A minibinder against bacterial ketopantoate reductase

The target was bacterial ketopantoate reductase, with this sequence: MKLLIYGAGTIGTAYGWLVSCNNEVDFYGKSDTEKEITISYKDLRKRSTMYQTMKFERRIITHIEDHYDAIIVAVNRFQLCSVLPHLKELKNKTKYFVFMQNNWNIKNEIDPYLSQDDYLIAFPSSIGGGRDEKGLHIIIFDEATRLGGSSIYLPHFSSLLQNSSINITVDKNIFEWLKVHYLQQAITAGVIAEYGSFENVITNPNAIKKMVLAFREGIQVCRLLGVRTYRIFPAYLFNLPVFLIARILQKIFSEQNTLDMIINHMKKGYSEWVVGYREVLNAGRSLGLPMSVWGSYEKYIDLT

The starting minibinder had this sequence: SRRFRIEVEVPDDDDDDGRRRRRTLDIDEGQSSFEVLFMLLVLYYLAGGSDDAFARIVRALLEAGNDFLLERFLRFARN

Folding the sequences together gives this model.
Amino acid sequence: MKLLIYGAGTIGTAYGWLVSCNNEVDFYGKSDTEKEITISYKDLRKRSTMYQTMKFERRIITHIEDHYDAIIVAVNRFQLCSVLPHLKELKNKTKYFVFMQNNWNIKNEIDPYLSQDDYLIAFPSSIGGGRDEKGLHIIIFDEATRLGGSSIYLPHFSSLLQNSSINITVDKNIFEWLKVHYLQQAITAGVIAEYGSFENVITNPNAIKKMVLAFREGIQVCRLLGVRTYRIFPAYLFNLPVFLIARILQKIFSEQNTLDMIINHMKKGYSEWVVGYREVLNAGRSLGLPMSVWGSYEKYIDLT
Amino acid sequence: SRRFRIEVEVPDDDDDDGRRRRRTLDIDEGQSSFEVLFMLLVLYYLAGGSDDAFARIVRALLEAGNDFLLERFLRFARN
């Protein structure tokens, strides 16, 4: 199949790389976009404990003149609104679009430009990592890429990923799942702003308990927005006693590889997560929720 | 990940005569490893951290061939 990666960042390059052995893959970019990139990766699908390195040649195009089986939209989530008019113009050059962003209101952002039949959502759970001057540094997880949307091409994209050994899961209610998943990212900005690091949080029982209580407020925001939180992880577990949830989070986050992954992700995503934090806070207040615990982080975000 | 089922005995919160109830956790391929680990730890703690619950969870993970979850569960359940 012939694919266009719209956005040559970490996620777009990683997925384009993974599917490139079975598909023809083009990357949309400027003429100075780096063609050769070094990929340093750990493949947990193969239970590898060692990083491997390879060089990947990206076919960079500066003009979209060909027809594609799919256009994978992997731009930064803050760029989504600015590129959507151009994606609308490309409707006749692809069978469908695949959006890989996690924006709080992603459906409301896309729908003015494309019909629901024109696109899928793919949450990139299978890939973690970042990019620096040395190239891509990624972990390929055994976790499924989560697929959703109303397009008839969902089975086509599912098969494309599976043929490249990418696990998939289909979520009939992906937009509800995205709102709940967004809370995990959004709350982290507040937690880091107050306590300085996740390491400081996991050694402080009161900090973890506060985070659990704040997360419950975020779940209530989602519930008032019509999300069926009782069937979405982790929201359905937060009816359990606070001390139990806090204890489990402490154990899970104290594992050094998990902690290191969180710390590295935060270094590159903090400003994005601050925007998410404020989006949830503002939504809750607009719905008439006091957001007392979630909102108590705000003064620390203002100081940083 | 493959579908599998885990069944453990947990204390009953009802005003029954203190009888234990069986709780079942169904795992499917759509759940992330983090999600499943979290649920296994919840199940283990609801069962009072008993040797029976530990053995049942470990056996189910061994039968499923899920070395990642097994390693994490062994580490976190009784650290």

All structures were predicted, and each outcome came from comparing computed interfaces, not from measurement.

Trial 1 made the substitution L69Y in the binder's third helix and was predicted to be deleterious. Neither the leucine nor the tyrosine version could be placed reliably on the target, so contacts offered no explanation. The starting design remained the incumbent, the best design so far.

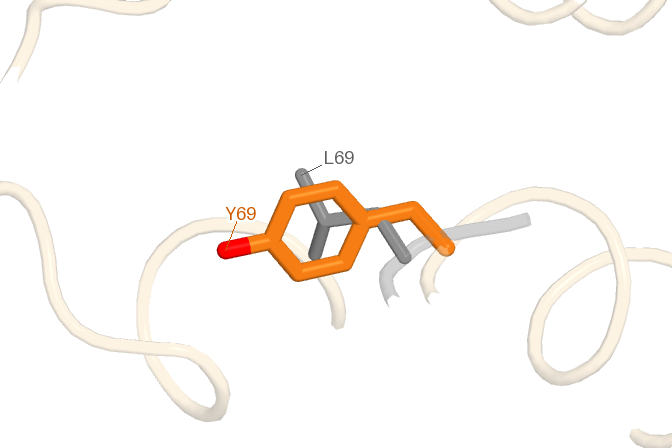
L69Y, with the old side chain in gray and the new in orange; target residues, blue in these close-ups, were too distant to be drawn. Dashes in these pictures mark polar contacts in a single prediction; only those that persist from model to model count as bonds in the text.

Trial 2 combined G30D, Q31A and M39H and was predicted to be beneficial. The binder now took up a defined position. His39, in its first helix, lay against target Phe233, Tyr236 and Leu237 and hydrogen-bonded to Tyr236, a dual role suited to a flat ring with polar nitrogens. In the preceding binder loop, Asp30 only grazed the target and Ala31 made no lasting contact. His39 was thus the likeliest contributor, although it was not tested alone. All three substitutions were carried forward.

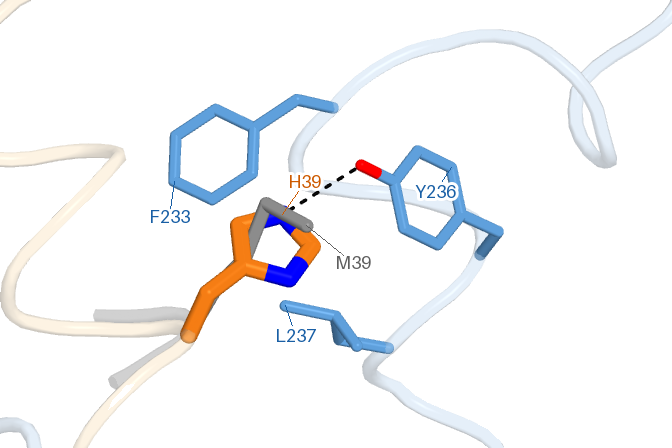
M39H with target Phe233, Tyr236 and Leu237.

Trial 3 introduced L41R, V42I, F68Q and R72I, a set predicted to be strongly deleterious. In the incumbent's first helix, Leu41 had rested on target Ile248 and Ile252, and Val42 on target Leu240 and Ile248. In its third helix, Arg72 had formed a salt bridge with target Glu255, while Phe68 brushed target Arg47. The variant had no reliable placement and was discarded. Putting a charge on a hydrophobic patch and removing an ion pair were both plausible causes.

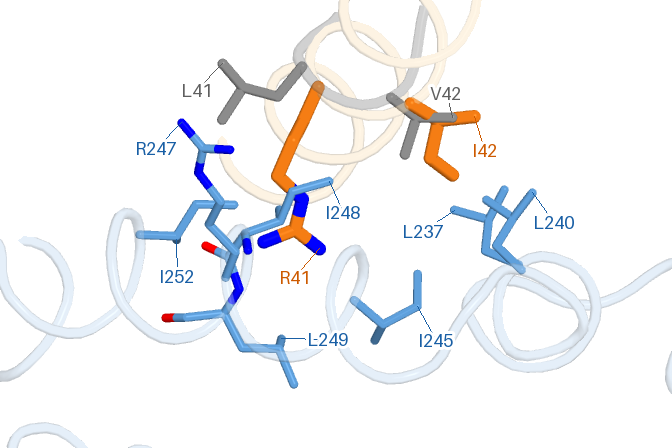
L41R and V42I, overlaid on the earlier design's pose, with target residues including Leu240, Ile248 and Ile252.

Trial 4 tested F34M alone, which was predicted to be deleterious. Phe34, in the binder's first helix, had nestled among target Phe233, Ile252 and Phe253, whereas with methionine the binding mode became uncertain. Since both side chains are nonpolar, the site appeared to prefer the shape and rigidity of the aromatic ring. Phenylalanine was retained.

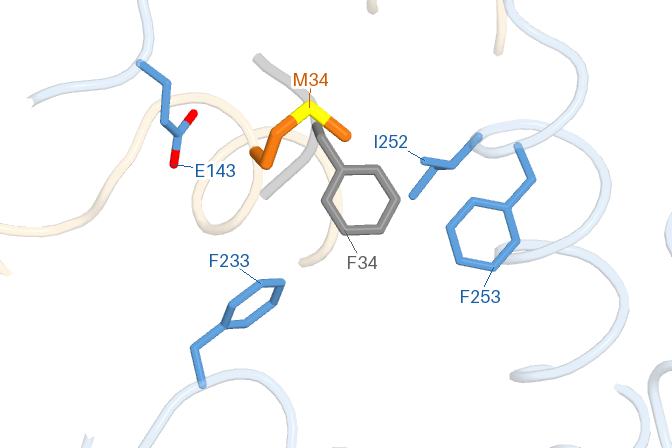
F34M with target Glu143, Phe233, Ile252 and Phe253.

In trial 5, L46Y, R72K, R75A and N79F were together predicted to be strongly deleterious. Binder Leu46, Arg75 and Asn79 had made only glancing contact with target Leu240, Glu255 and Lys251, respectively. Lysine preserved the charge of binder Arg72 but lacked the forked guanidinium group that had paired with Glu255. Altering both arginines near that carboxylate may have mattered, but the variant yielded no dependable complex to inspect, and the incumbent stood.

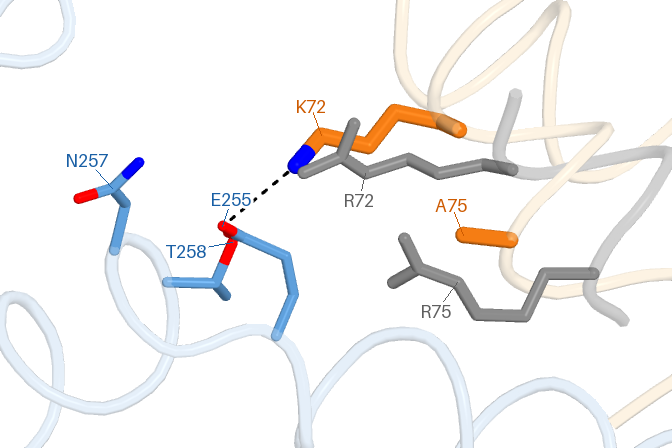
R72K and R75A with target Glu255, Asn257 and Thr258.

Trial 6 comprised E35D, L37F, F38L and R75A and was predicted to be strongly deleterious. Binder Phe38 had spanned a broad hydrophobic surface formed by target Phe233, Leu237, Ile245, Ile248, Leu249 and Ile252. On the same binder helix, Glu35 had leaned on target Phe233 and Leu37 on target Ile252. The variant lost its defined placement and was dropped. Leucine probably covered less surface than Phe38, although the shorter acid at 35, added bulk at 37 or loss of Arg75 could also have contributed.

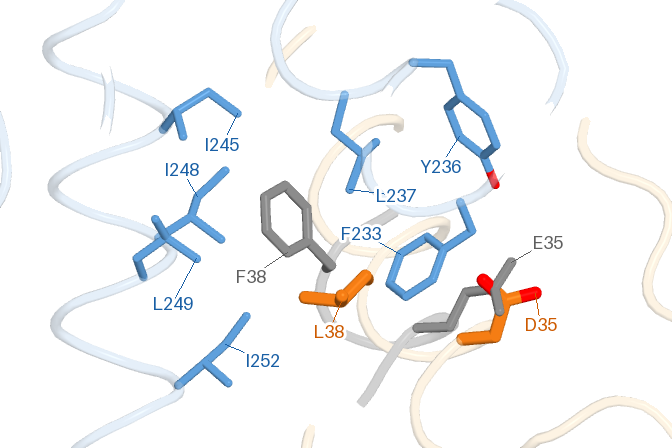
F38L and E35D with target residues including Phe233, Tyr236, Leu237, Ile248 and Ile252.

The substitutions of trial 7, F34L, R72Y and F76R, were predicted to be strongly deleterious. They removed the binder's ring at 34 and its charge at 72. They also put a cation in place of third-helix Phe76, which had lain against target Lys251 and Glu255, possibly causing repulsion from the lysine. No credible arrangement emerged, and none of the three was kept. The result agreed with trial 4 without isolating position 34.

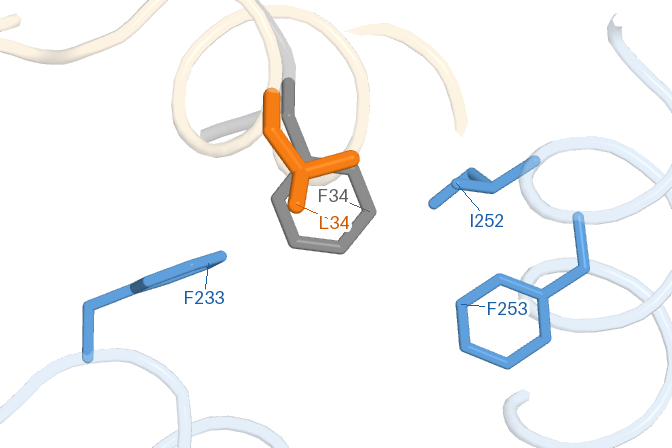
F34L with target Phe233, Ile252 and Phe253.

Trial 8 made the single substitution F76I, predicted to be strongly beneficial. Isoleucine kept both the backbone hydrogen bond and the packing with target Lys251, but gave up the contact with target Glu255. Meanwhile, binder Arg72 exchanged its salt bridge to Glu255 for a hydrogen bond to target Thr258. The smaller, branched side chain may have let the third helix seat better, although these modest contact changes did not fully explain so large a gain. The variant became the incumbent.

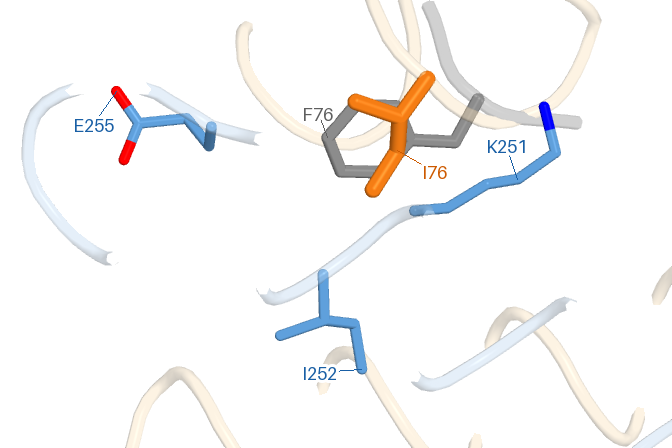
F76I with target Lys251, Ile252 and Glu255.

Trial 9 applied D30G, H39M and Y45F and was predicted to be strongly deleterious. Two of these restored starting residues, and, like the starting design, the variant could not be positioned with confidence. Methionine could not reproduce the hydrogen bond from binder His39 to target Tyr236, a likely cost. However, glycine may also have loosened the loop, and binder Tyr45, which had lain along target Leu244, Ile248 and Lys251, lost its hydroxyl. The incumbent was unchanged.

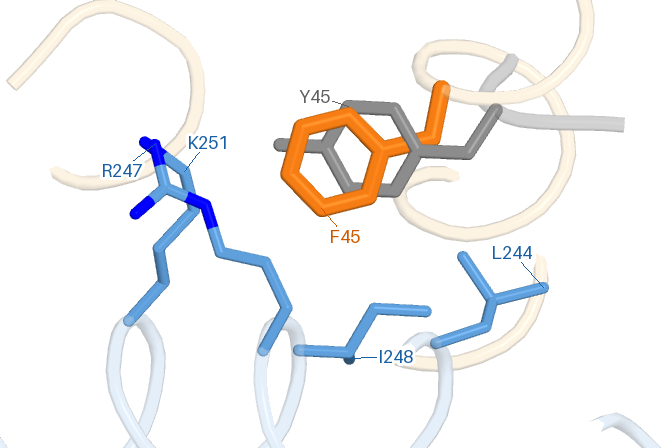
Y45F with target Leu244, Arg247, Ile248 and Lys251.

In trial 10, the combination of F34H, F68Y and N79R was predicted to be deleterious. Binder His34 left the target's Phe233, Ile252 and Phe253 cluster for Glu143 and Thr258, making a backbone hydrogen bond with Glu143. Binder Tyr68 stayed on target Arg47, and Arg79 gained a backbone hydrogen bond with target Lys251. Elsewhere, binder Glu35 bonded to target Tyr236 and Arg72 returned to target Glu255, while His39 lost target Phe233. The new polar contacts apparently did not repay the lost hydrophobic packing, and the set was rejected.

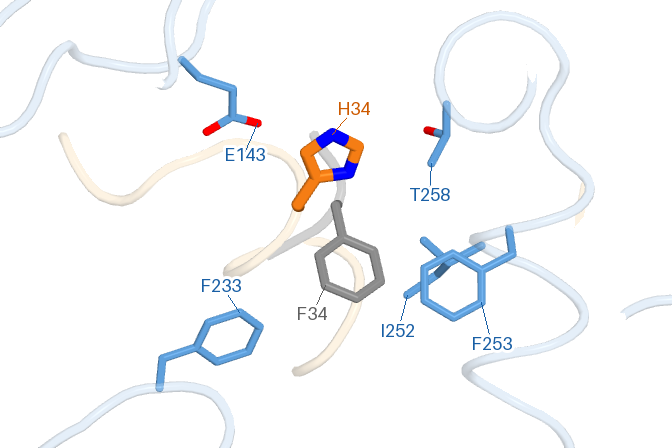
F34H with target Glu143, Phe233, Ile252, Phe253 and Thr258.

Trial 11 brought together V42A, Y45L, R56A and L62R and was predicted to be beneficial. Binder Ala42 only skimmed target Ile248, where valine had engaged both it and Leu240. Binder Leu45 kept target Leu244 and Lys251 and traded Ile248 for Arg247. Hydrogen bonds appeared from binder Ser33 to target Glu143 and from binder Glu35 to target Tyr236, although binder Phe34 and Phe38 each shed some packing. Smaller side chains may have let the first helix settle differently. The second-helix positions 56 and 62 made no persistent contact, but indirect effects remained possible. All four substitutions were adopted.

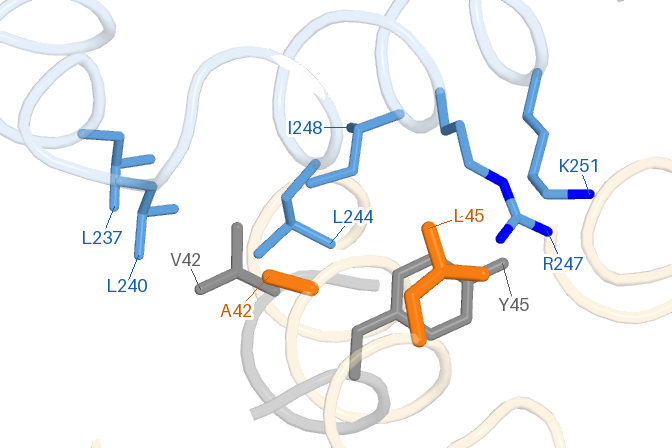
Y45L and V42A with target residues including Leu240, Leu244, Arg247, Ile248 and Lys251.

Trial 12 tested E9T, which was predicted to be neutral. Neither side chain at this position in the binder's first strand engaged the target, and the incumbent kept its glutamate.

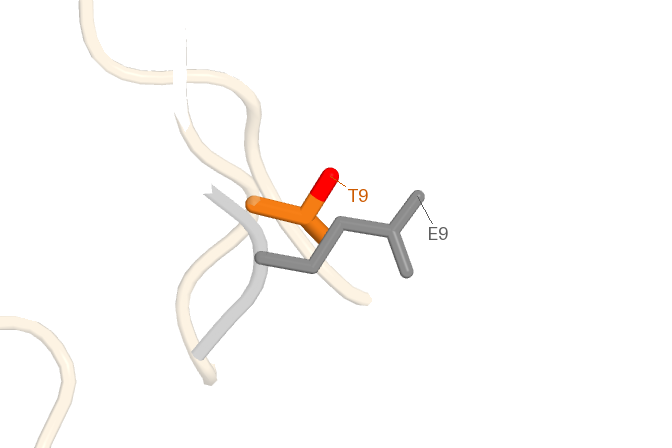
E9T, with no target residue near enough to be drawn.

Trial 13 combined L41V, L45F, E71W and A77N and was predicted to be strongly deleterious. Binder Phe45 added contact with target Ile248, Trp71 lay on target Arg47, and Asn77 preserved a backbone hydrogen bond with target Lys251. However, both the shorter Val41 and binder Ile76 lost target Ile252, and the salt bridge from binder Arg72 to target Glu255, present again in the incumbent, broke. These losses, perhaps with valine's poorer helix propensity, seemed to outweigh the added aromatic surface. The variant was set aside.

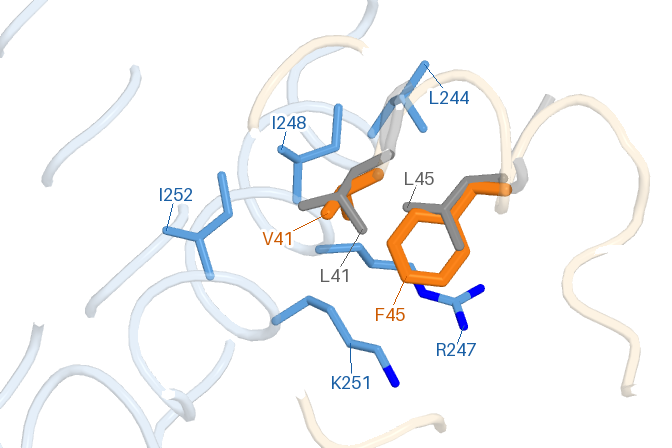
L45F and L41V with target Leu244, Arg247, Ile248, Lys251 and Ile252.

In trial 14, F4L, D28P, E29L and N66E were jointly predicted to be beneficial. These strand and loop positions of the binder had no stable contact with the target before or after, so contacts did not explain the gain. All four were kept.

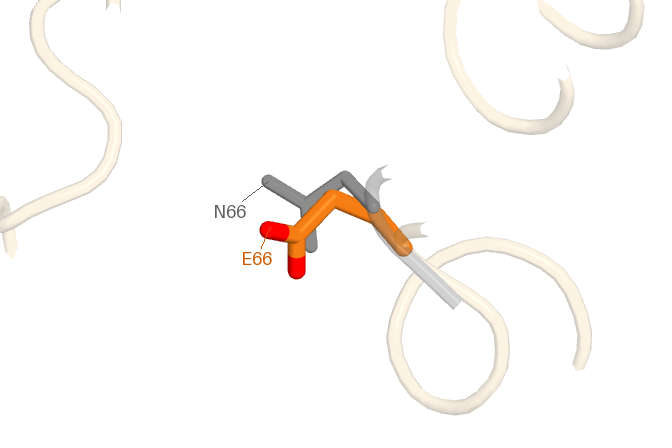
N66E, with no target residue near enough to be drawn.

The design from trial 14 was the best overall, predicted to be far better than the start: SRRLRIEVEVPDDDDDDGRRRRRTLDIPLDASSFEVLFHLLALYLLAGGSDDAFAAIVRALREAGEDFLLERFLRIARN

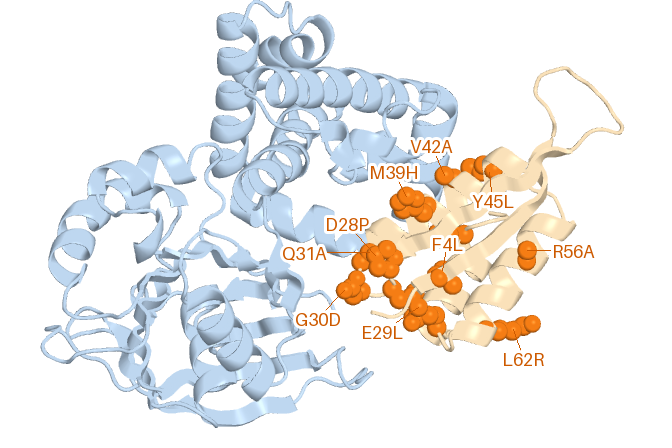
The final complex, with the target in pale blue, the binder in pale orange and side chains differing from the start as orange spheres.

Overall, the predictions favored a binder whose first helix presented a nonpolar face to the target surface around Phe233, Leu237, Ile248 and Ile252. On the binder, this meant phenylalanines at 34 and 38 and leucines at 37, 41, 45 and 46, with alanine sufficient at 42. Polar side chains bordered that face: binder Ser33 bonded to target Glu143, and binder Glu35 and His39 to target Tyr236.

In the binder's third helix, the predictions favored a compact isoleucine at 76, arginines at 72 and 75 facing target Glu255, and Phe68 against target Arg47, with backbone hydrogen bonds linking positions 76, 77 and 79 to target Lys251. They disfavored replacing binder Phe34 or His39, shrinking Phe38, charging or shortening Leu41, and removing the two arginines. Of these preferences, only phenylalanine at 34 and isoleucine at 76 rested on single substitutions; the rest were inferred from combined changes and modelled contacts.